# Reading a minibinder interface on the phosphatase YwlE

How can a small protein hold a surface where acidic side chains lie beside oily ones? Charged groups need water or polar partners, while hydrocarbon tends to be buried. This is the problem posed by a largely helical site on the target, the bacterial low molecular weight protein-tyrosine-phosphatase YwlE.

Target sequence: MNFLFICSKNQWRSPTAERIFGSHIGIHTRSAGTSRNARHSVNHADIEWADLIFVMEHKHKKHLAQYFGNLLSTKTVIVLDISDDYGYMDDELIEILTLSVSPYLPSLEPTT

Starting binder, 79 residues: MTRTERRIAQTLRQIEELLRGFPPAVRRRAHKAIAIFAEANRHDPERFLRQLLYLRSVITRRLANRRARAAGLKPSARQ

Co-folded model of the target and the binder:
């Protein structure tokens, strides 16, 4: 399954999610940002690639709907509601992501 | 009450005890995940139990990491 994680600048929240779920059996991960100056700005190829799209905030879902409307309508978008209060690989962020994404994992095997 | 239902109740108690070592934000997310698992498996208590055992293992590992950090031990890598 292909999981795409979206935040604004692709520096903290979405790269953390990409890393911690990237080693899960049966999961492939990407991360991107909605901002034009993001580390990797989200594009049509990312949306097409994804089976599930996880956005950190509702504003990210609105952005994707505005810019990718028709393509996005065939995709499941999950709003995690995780604010921009965390640095990369913050312990609390890892725990919140792990707990919030766990219901969507195809197998429940421990990650490292 | 079935054996599986007794194990579910026991596992939930253990999870609640472990969650006392975490911030309110993490506890809220754990409770939300449990509610989602419970609803998804209303008719499959064995699958619900497997998901709870997974949550307990994750929470246990994260608690050990937090306690190691609090004691001044450096983890070998961030998770």
């Amino acid at each position: 399954m292909n999981f795409l994680f979206i935040c604004s600048k692709n520096q903290w929240r979405s790269p953390t999610a990409e890393r911690i779920f990237g080693s899960h059996i049966g999961i492939h991960t990407r991360s991107a940002g909605t901002s034009r100056n993001a580390r990797h700005s989200v594009n049509h190829a990312d949306i097409e690639w994804a089976d599930l799209i996880f956005v950190m905030e509702h504003k990210h879902k609105k952005h994707l709907a505005q810019y990718f409307g028709n393509l996005l309508s065939t995709k499941t978008v999950i709003v995690l509601d995780i604010s921009d209060d965390y640095g990369y690989m913050d312990d609390e962020l890892i725990e919140i992501l792990t707990l919030s994404v766990s219901p969507y994992l195809p197998s429940l095997e421990p990650t490292t | 009450m079935t054996r599986t239902e007794r194990r579910i109740a026991q596992t939930l108690r253990q999870i609640e005890e472990l969650l006392r070592g975490f911030p309110p934000a993490v506890r809220r997310r754990a409770h939300k995940a449990i509610a989602i698992f419970a609803e998804a498996n209303r008719h499959d208590p064995e699958r619900f139990l497997r998901q709870l055992l997974y949550l307990r293992s994750v929470i246990t590992r994260r608690l050990a990491n937090r306690r190691a950090r609090a004691a001044g031990l450096k983890p070998s890598a961030r998770q």

All structures and binding effects here are computed predictions, not laboratory measurements. Each variant makes one or more changes to the incumbent, the best binder so far, and is compared with it. Residues belong to the binder unless identified as the target's.

## Helix 3 and the acidic patch

Problem: What does Arg66Lys do in helix 3?

Solution: Predicted affinity is far lower. Arg66 forms a salt bridge with target Glu95, whereas the variant cannot be placed reliably on the target. Lysine keeps the charge, so arginine's reach and broad hydrogen-bonding group probably matter.

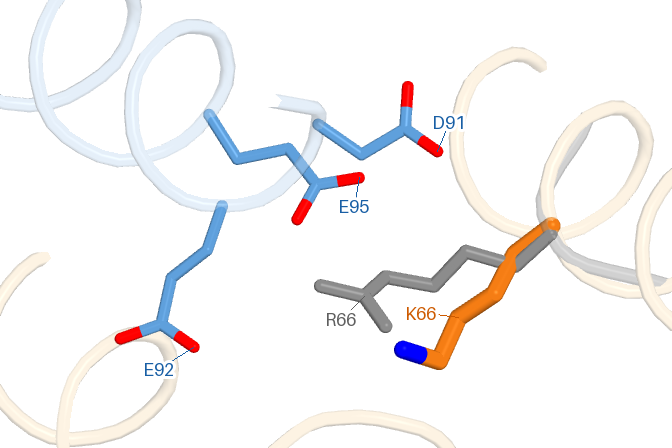
Arg66Lys, overlaid on the earlier pose, with the old side chain gray, the new one orange and target Asp91, Glu92 and Glu95 blue. The close-ups each come from a single predicted structure, whose polar contacts are dashed; the text counts only contacts that most of the models share.

Problem: How do Arg61Leu and Arg62Lys fare on the same helix?

Solution: The variant is a much poorer predicted binder, with no dependable pose. In the incumbent, Arg61 grazes target Pro110 and Arg62 pairs with target Asp91 and Glu95. Either change could be responsible.

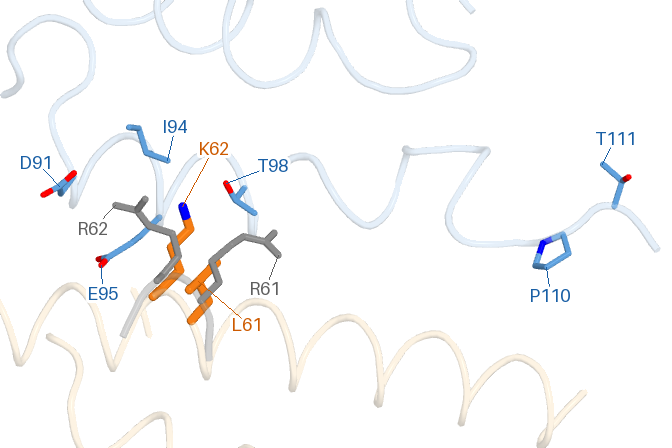
Arg61Leu and Arg62Lys with target Asp91, Glu95, Thr98 and Pro110.

## The central helical face and the tail

Problem: What follows from Ala33Tyr in helix 2 with Gln51Met in helix 3?

Solution: The modelled interaction gets far weaker. Ala33 lightly touches target Leu99 and Pro103, and Gln51 rests on target Leu108. Tyrosine may crowd the interface, but the variant has no trustworthy pose to confirm this.

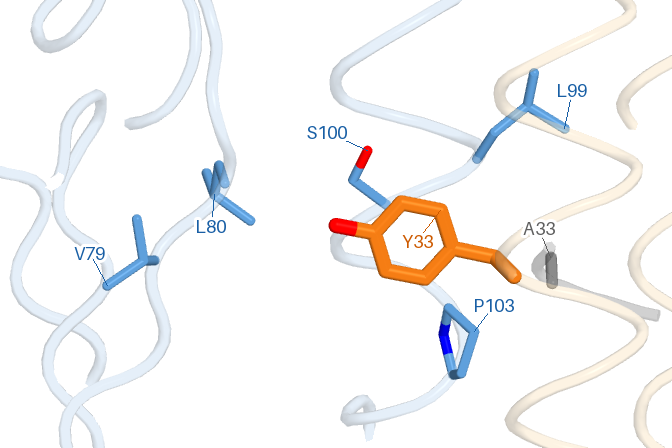
Ala33Tyr with target Leu99, Ser100 and Pro103.

Problem: What about Ala30Leu in helix 2 with Gln51His?

Solution: The pair is predicted to impair binding severely. Ala30 originally sits against target Leu99, and Gln51 against target Leu108; the new contacts are uncertain. Leucine may be too bulky, though histidine could also contribute.

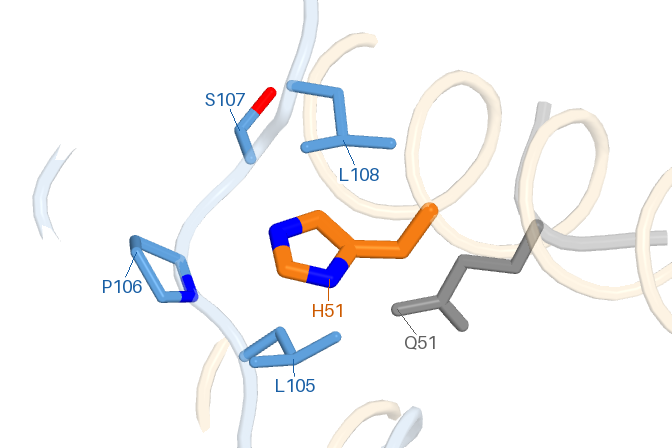
Gln51His with target Leu105, Pro106, Ser107 and Leu108.

Problem: Does the charge reversal Arg78Asp matter in the tail?

Solution: Predicted affinity is about the same, and the starting design remains the incumbent. Arg78 lies against target Met89, while aspartate finds no lasting partner, so this contact seems dispensable.

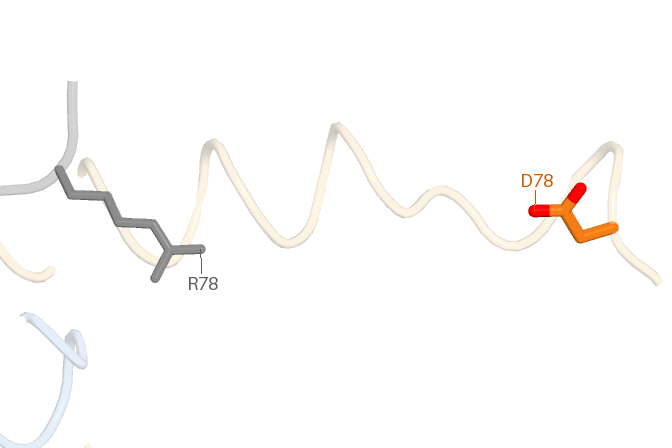
Arg78Asp, with the old binder overlaid on the new pose and no target residue near enough to draw.

Problem: How does Ala33Gln combine with Leu55Val in helix 3?

Solution: Predicted affinity is much lower. Both original residues skim target Leu99, and Ala33 also brushes target Pro103. No reliable arrangement emerges for the variant. Crowding at position 33 is again plausible, but is not isolated.

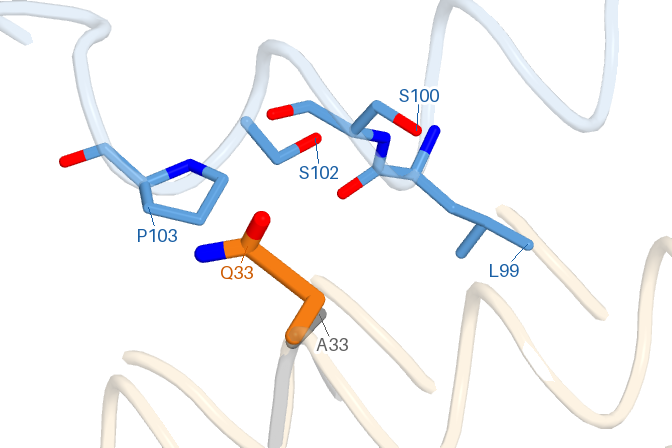
Ala33Gln, overlaid on the earlier pose, with target Leu99, Ser102 and Pro103.

## Along helix 2

Problem: What happens with Arg3Glu in helix 1 and Ile36Met in helix 2?

Solution: The variant is a better predicted binder and becomes the incumbent. Ile36 contacts target Pro103; the longer, flexible methionine also reaches target Tyr104. That packing may explain the gain. Position 3 has no persistent target contact either way, although its charge reversal could contribute.

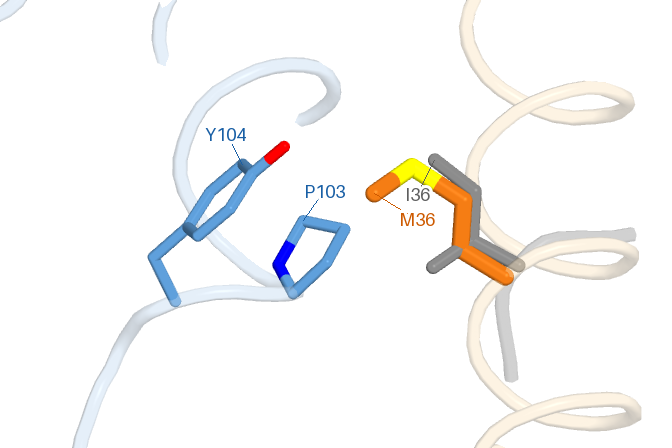
Ile36Met with target Pro103 and Tyr104.

Problem: What is the effect of Arg29Ala on the same helix?

Solution: The modelled interaction gets stronger, and the change is kept. Arg29 hydrogen-bonds to target Ser100 and the backbone of target Leu80 and Asp81. Alanine gives up these bonds but still meets target Ile96 and Leu99, while binder Pro23 gains contact with target Glu92. Perhaps the bonds do not repay the cost of immobilizing arginine and stripping away its water.

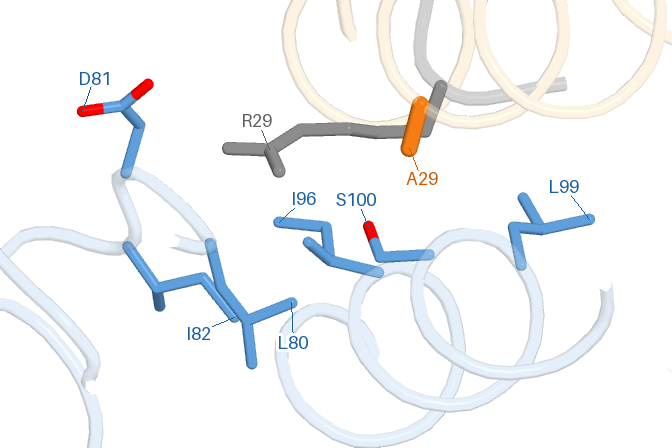
Arg29Ala with target Leu80, Asp81, Ile96, Leu99 and Ser100.

Problem: Farther along helix 2, what does Phe37Met do?

Solution: Predicted binding is essentially unchanged, so the incumbent stays. Methionine preserves the ring's contacts with target Ser102 and Pro103 but misses target Leu108. A new salt bridge from binder Lys32 to target Asp81 may compensate.

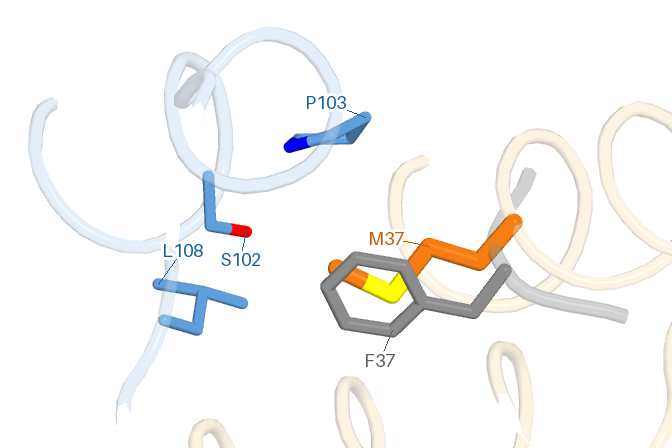
Phe37Met with target Ser102, Pro103 and Leu108.

## Around the target helix's acidic end

Problem: How does the incumbent respond to Ala30Ser with Arg62Ala?

Solution: Predicted affinity holds roughly level, and neither change is kept. Serine only grazes target Leu99, where alanine sat closely. Ala62 still touches target Glu95 but cannot form arginine's salt bridges, and binder Val26 shifts from target Glu95 to Ile96. The charge at position 62 therefore appears inessential in this setting.

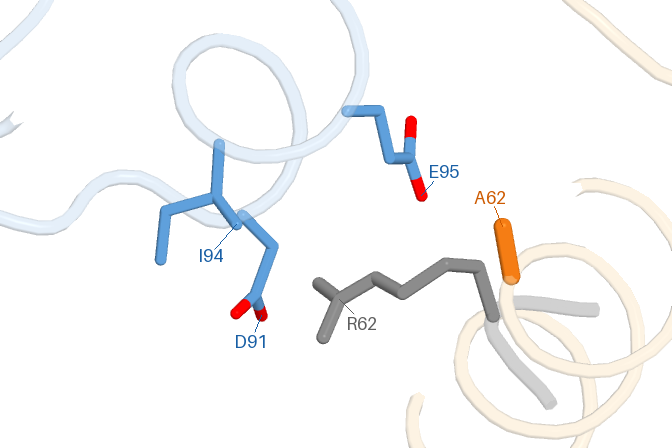
Arg62Ala with target Asp91, Ile94 and Glu95.

Problem: What if Ile59Arg and Arg69Met relocate a charge along helix 3?

Solution: The pair is predicted to impair binding. Position 59 trades packing against target Leu99 for a salt bridge to target Glu95, while Met69 loses arginine's hold on target Asp91. The bridges from binder Arg62 to target Asp91 and binder Arg66 to target Glu95 also vanish. These losses apparently outweigh the gains, which include a hydrogen bond from binder Tyr54 to the backbone of target Leu108.

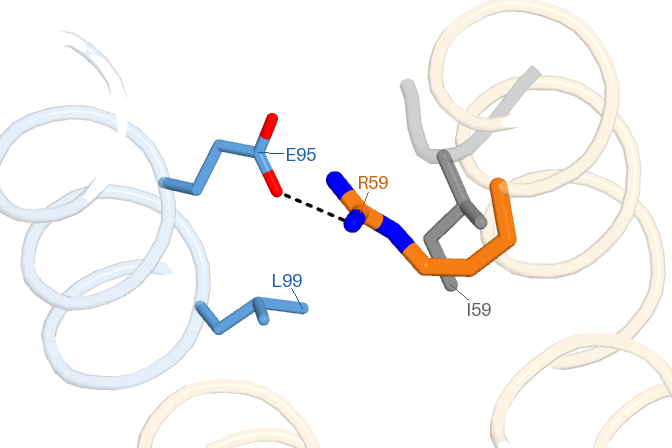
Ile59Arg with target Glu95 and Leu99.

Problem: What comes of Phe22Leu, in the loop before helix 2, with Lys32Leu in that helix?

Solution: The modelled interaction gets weaker. Phe22 leans on target Glu95, which the smaller leucine scarcely reaches. Position 32 has no stable partner in either design. Lost ring packing is a possible cause, though the changes are not separated.

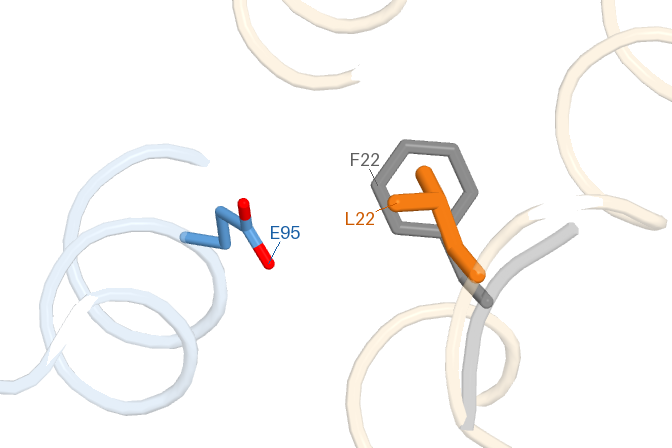
Phe22Leu with target Glu95.

## The packing surfaces of helices 2 and 3

Problem: How do Tyr54Arg and Val58Leu fare in helix 3?

Solution: Predicted affinity is lower. Arg54 loses tyrosine's contact with target Leu108 and merely brushes target His24; binder Gln51 also leaves that leucine. Leu58 fits more closely than valine against target Thr98, binder Lys32 pairs with target Asp81, and binder Arg66 settles against target Glu95. Uncovering the target's leucine may cost more than these contacts return.

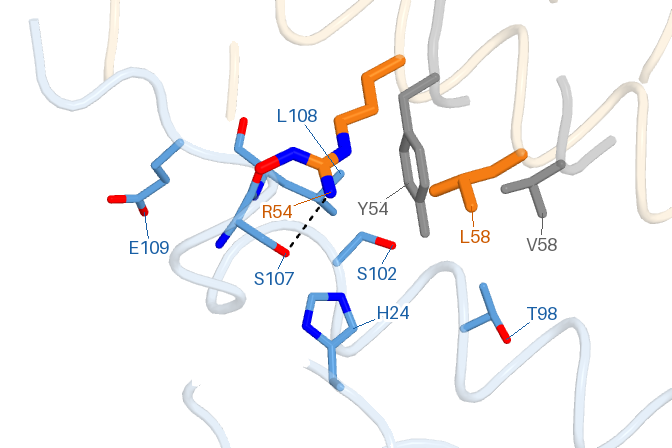
Tyr54Arg and Val58Leu with target His24, Thr98 and Leu108.

Problem: What do Val26Lys and Ala33Tyr do in helix 2?

Solution: They make a far poorer predicted binder, with a different pose. Val26 nestles against target Glu92 and Glu95, but lysine holds neither, despite its complementary charge. Position 33 moves from target Pro103 to Leu99, suggesting that the ring may not fit the earlier arrangement.

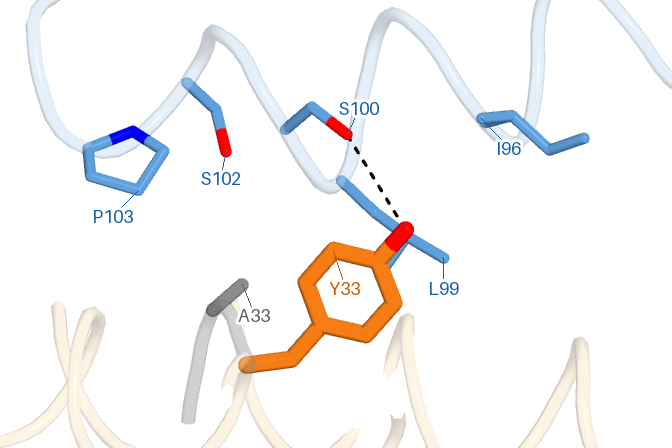
Ala33Tyr with target Ile96, Leu99 and Pro103.

Problem: What happens when Phe37Met accompanies Leu55Val?

Solution: Predicted affinity is higher, and both changes enter the incumbent. Met37 again keeps target Ser102 and Pro103 while releasing target Leu108, and binder Lys32 bridges to target Asp81. Binder Tyr54 gains target Ser102 and Leu105, although binder Ala29 loses target Leu99 and binder Met36 loses target Pro103. Since Phe37Met alone is neutral, Leu55Val seems to make the difference, at least beside methionine. Position 55 only skims target Leu99 and Ser102 before and after, so its effect is probably indirect.

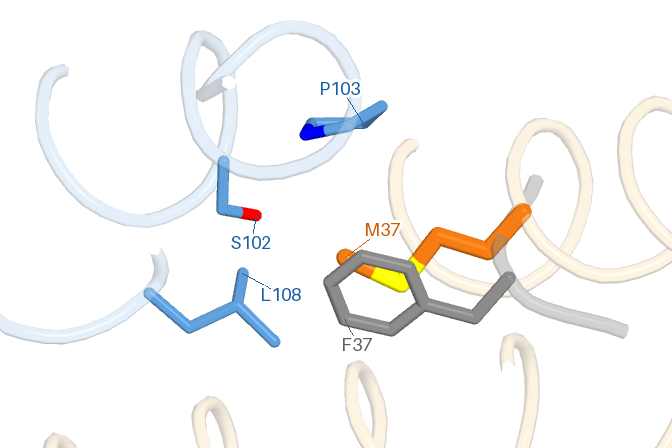
Phe37Met with target Ser102, Pro103 and Leu108.

Problem: How does Phe22Leu combine with Met37Tyr?

Solution: The modelled interaction gets much weaker. Leu22 again hardly reaches target Glu95, and Tyr37 keeps target Pro103 but loses target Ser102. Binder Val26, Ala29 and Met36 gain contacts, while binder Ala30, Ala33 and Tyr54 lose target Leu99, Pro103 and Leu105, respectively. Together the changes may unsettle how the helices are seated.

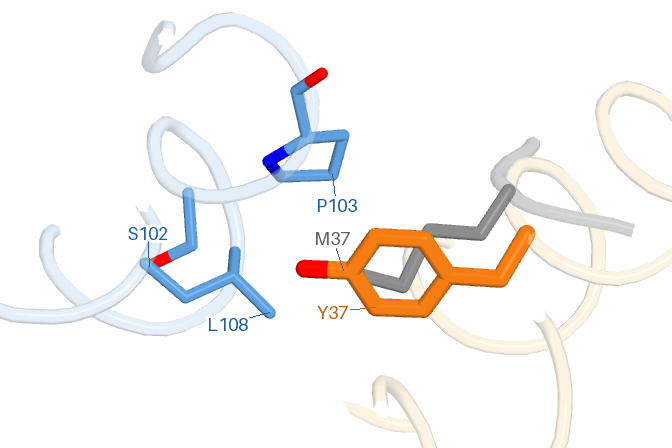
Met37Tyr with target Ser102, Pro103 and Leu108.

## The whole interface

The best design carries Arg3Glu, Arg29Ala, Ile36Met, Phe37Met and Leu55Val. It is a far better predicted binder than the start, with a confidently modelled interface.

Final sequence: MTETERRIAQTLRQIEELLRGFPPAVRRAAHKAIAMMAEANRHDPERFLRQLLYVRSVITRRLANRRARAAGLKPSARQ

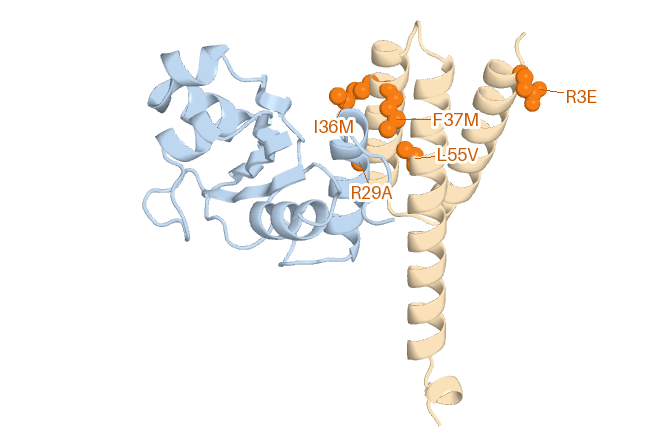
The final complex, with the target pale blue, the binder pale orange and side chains that differ from the start as orange spheres.

At target Asp91 and Glu95, the predictions favor arginines on helix 3. The evidence is clearest at position 66, where lysine is a poor substitute. Arg69 and Arg62 also form bridges, though the latter appears replaceable. Beside them, Phe22, Pro23 and Val26 supply nonpolar packing against the target's glutamates.

Along target Ile96, Leu99 and Pro103, the predictions favor small residues at binder positions 29, 30 and 33, followed by flexible methionines at 36 and 37, with valine at 55. Val58 and Ile59 cover target Thr98 and Leu99, while binder Gln51 and Tyr54 cover target Leu108.

Variants that add bulk at 30 or 33, remove the rings at 22 or 54, or put a positive charge at 26 or 59 are all poorer predicted binders. These changes are best avoided, with the caution that each is tested only alongside another.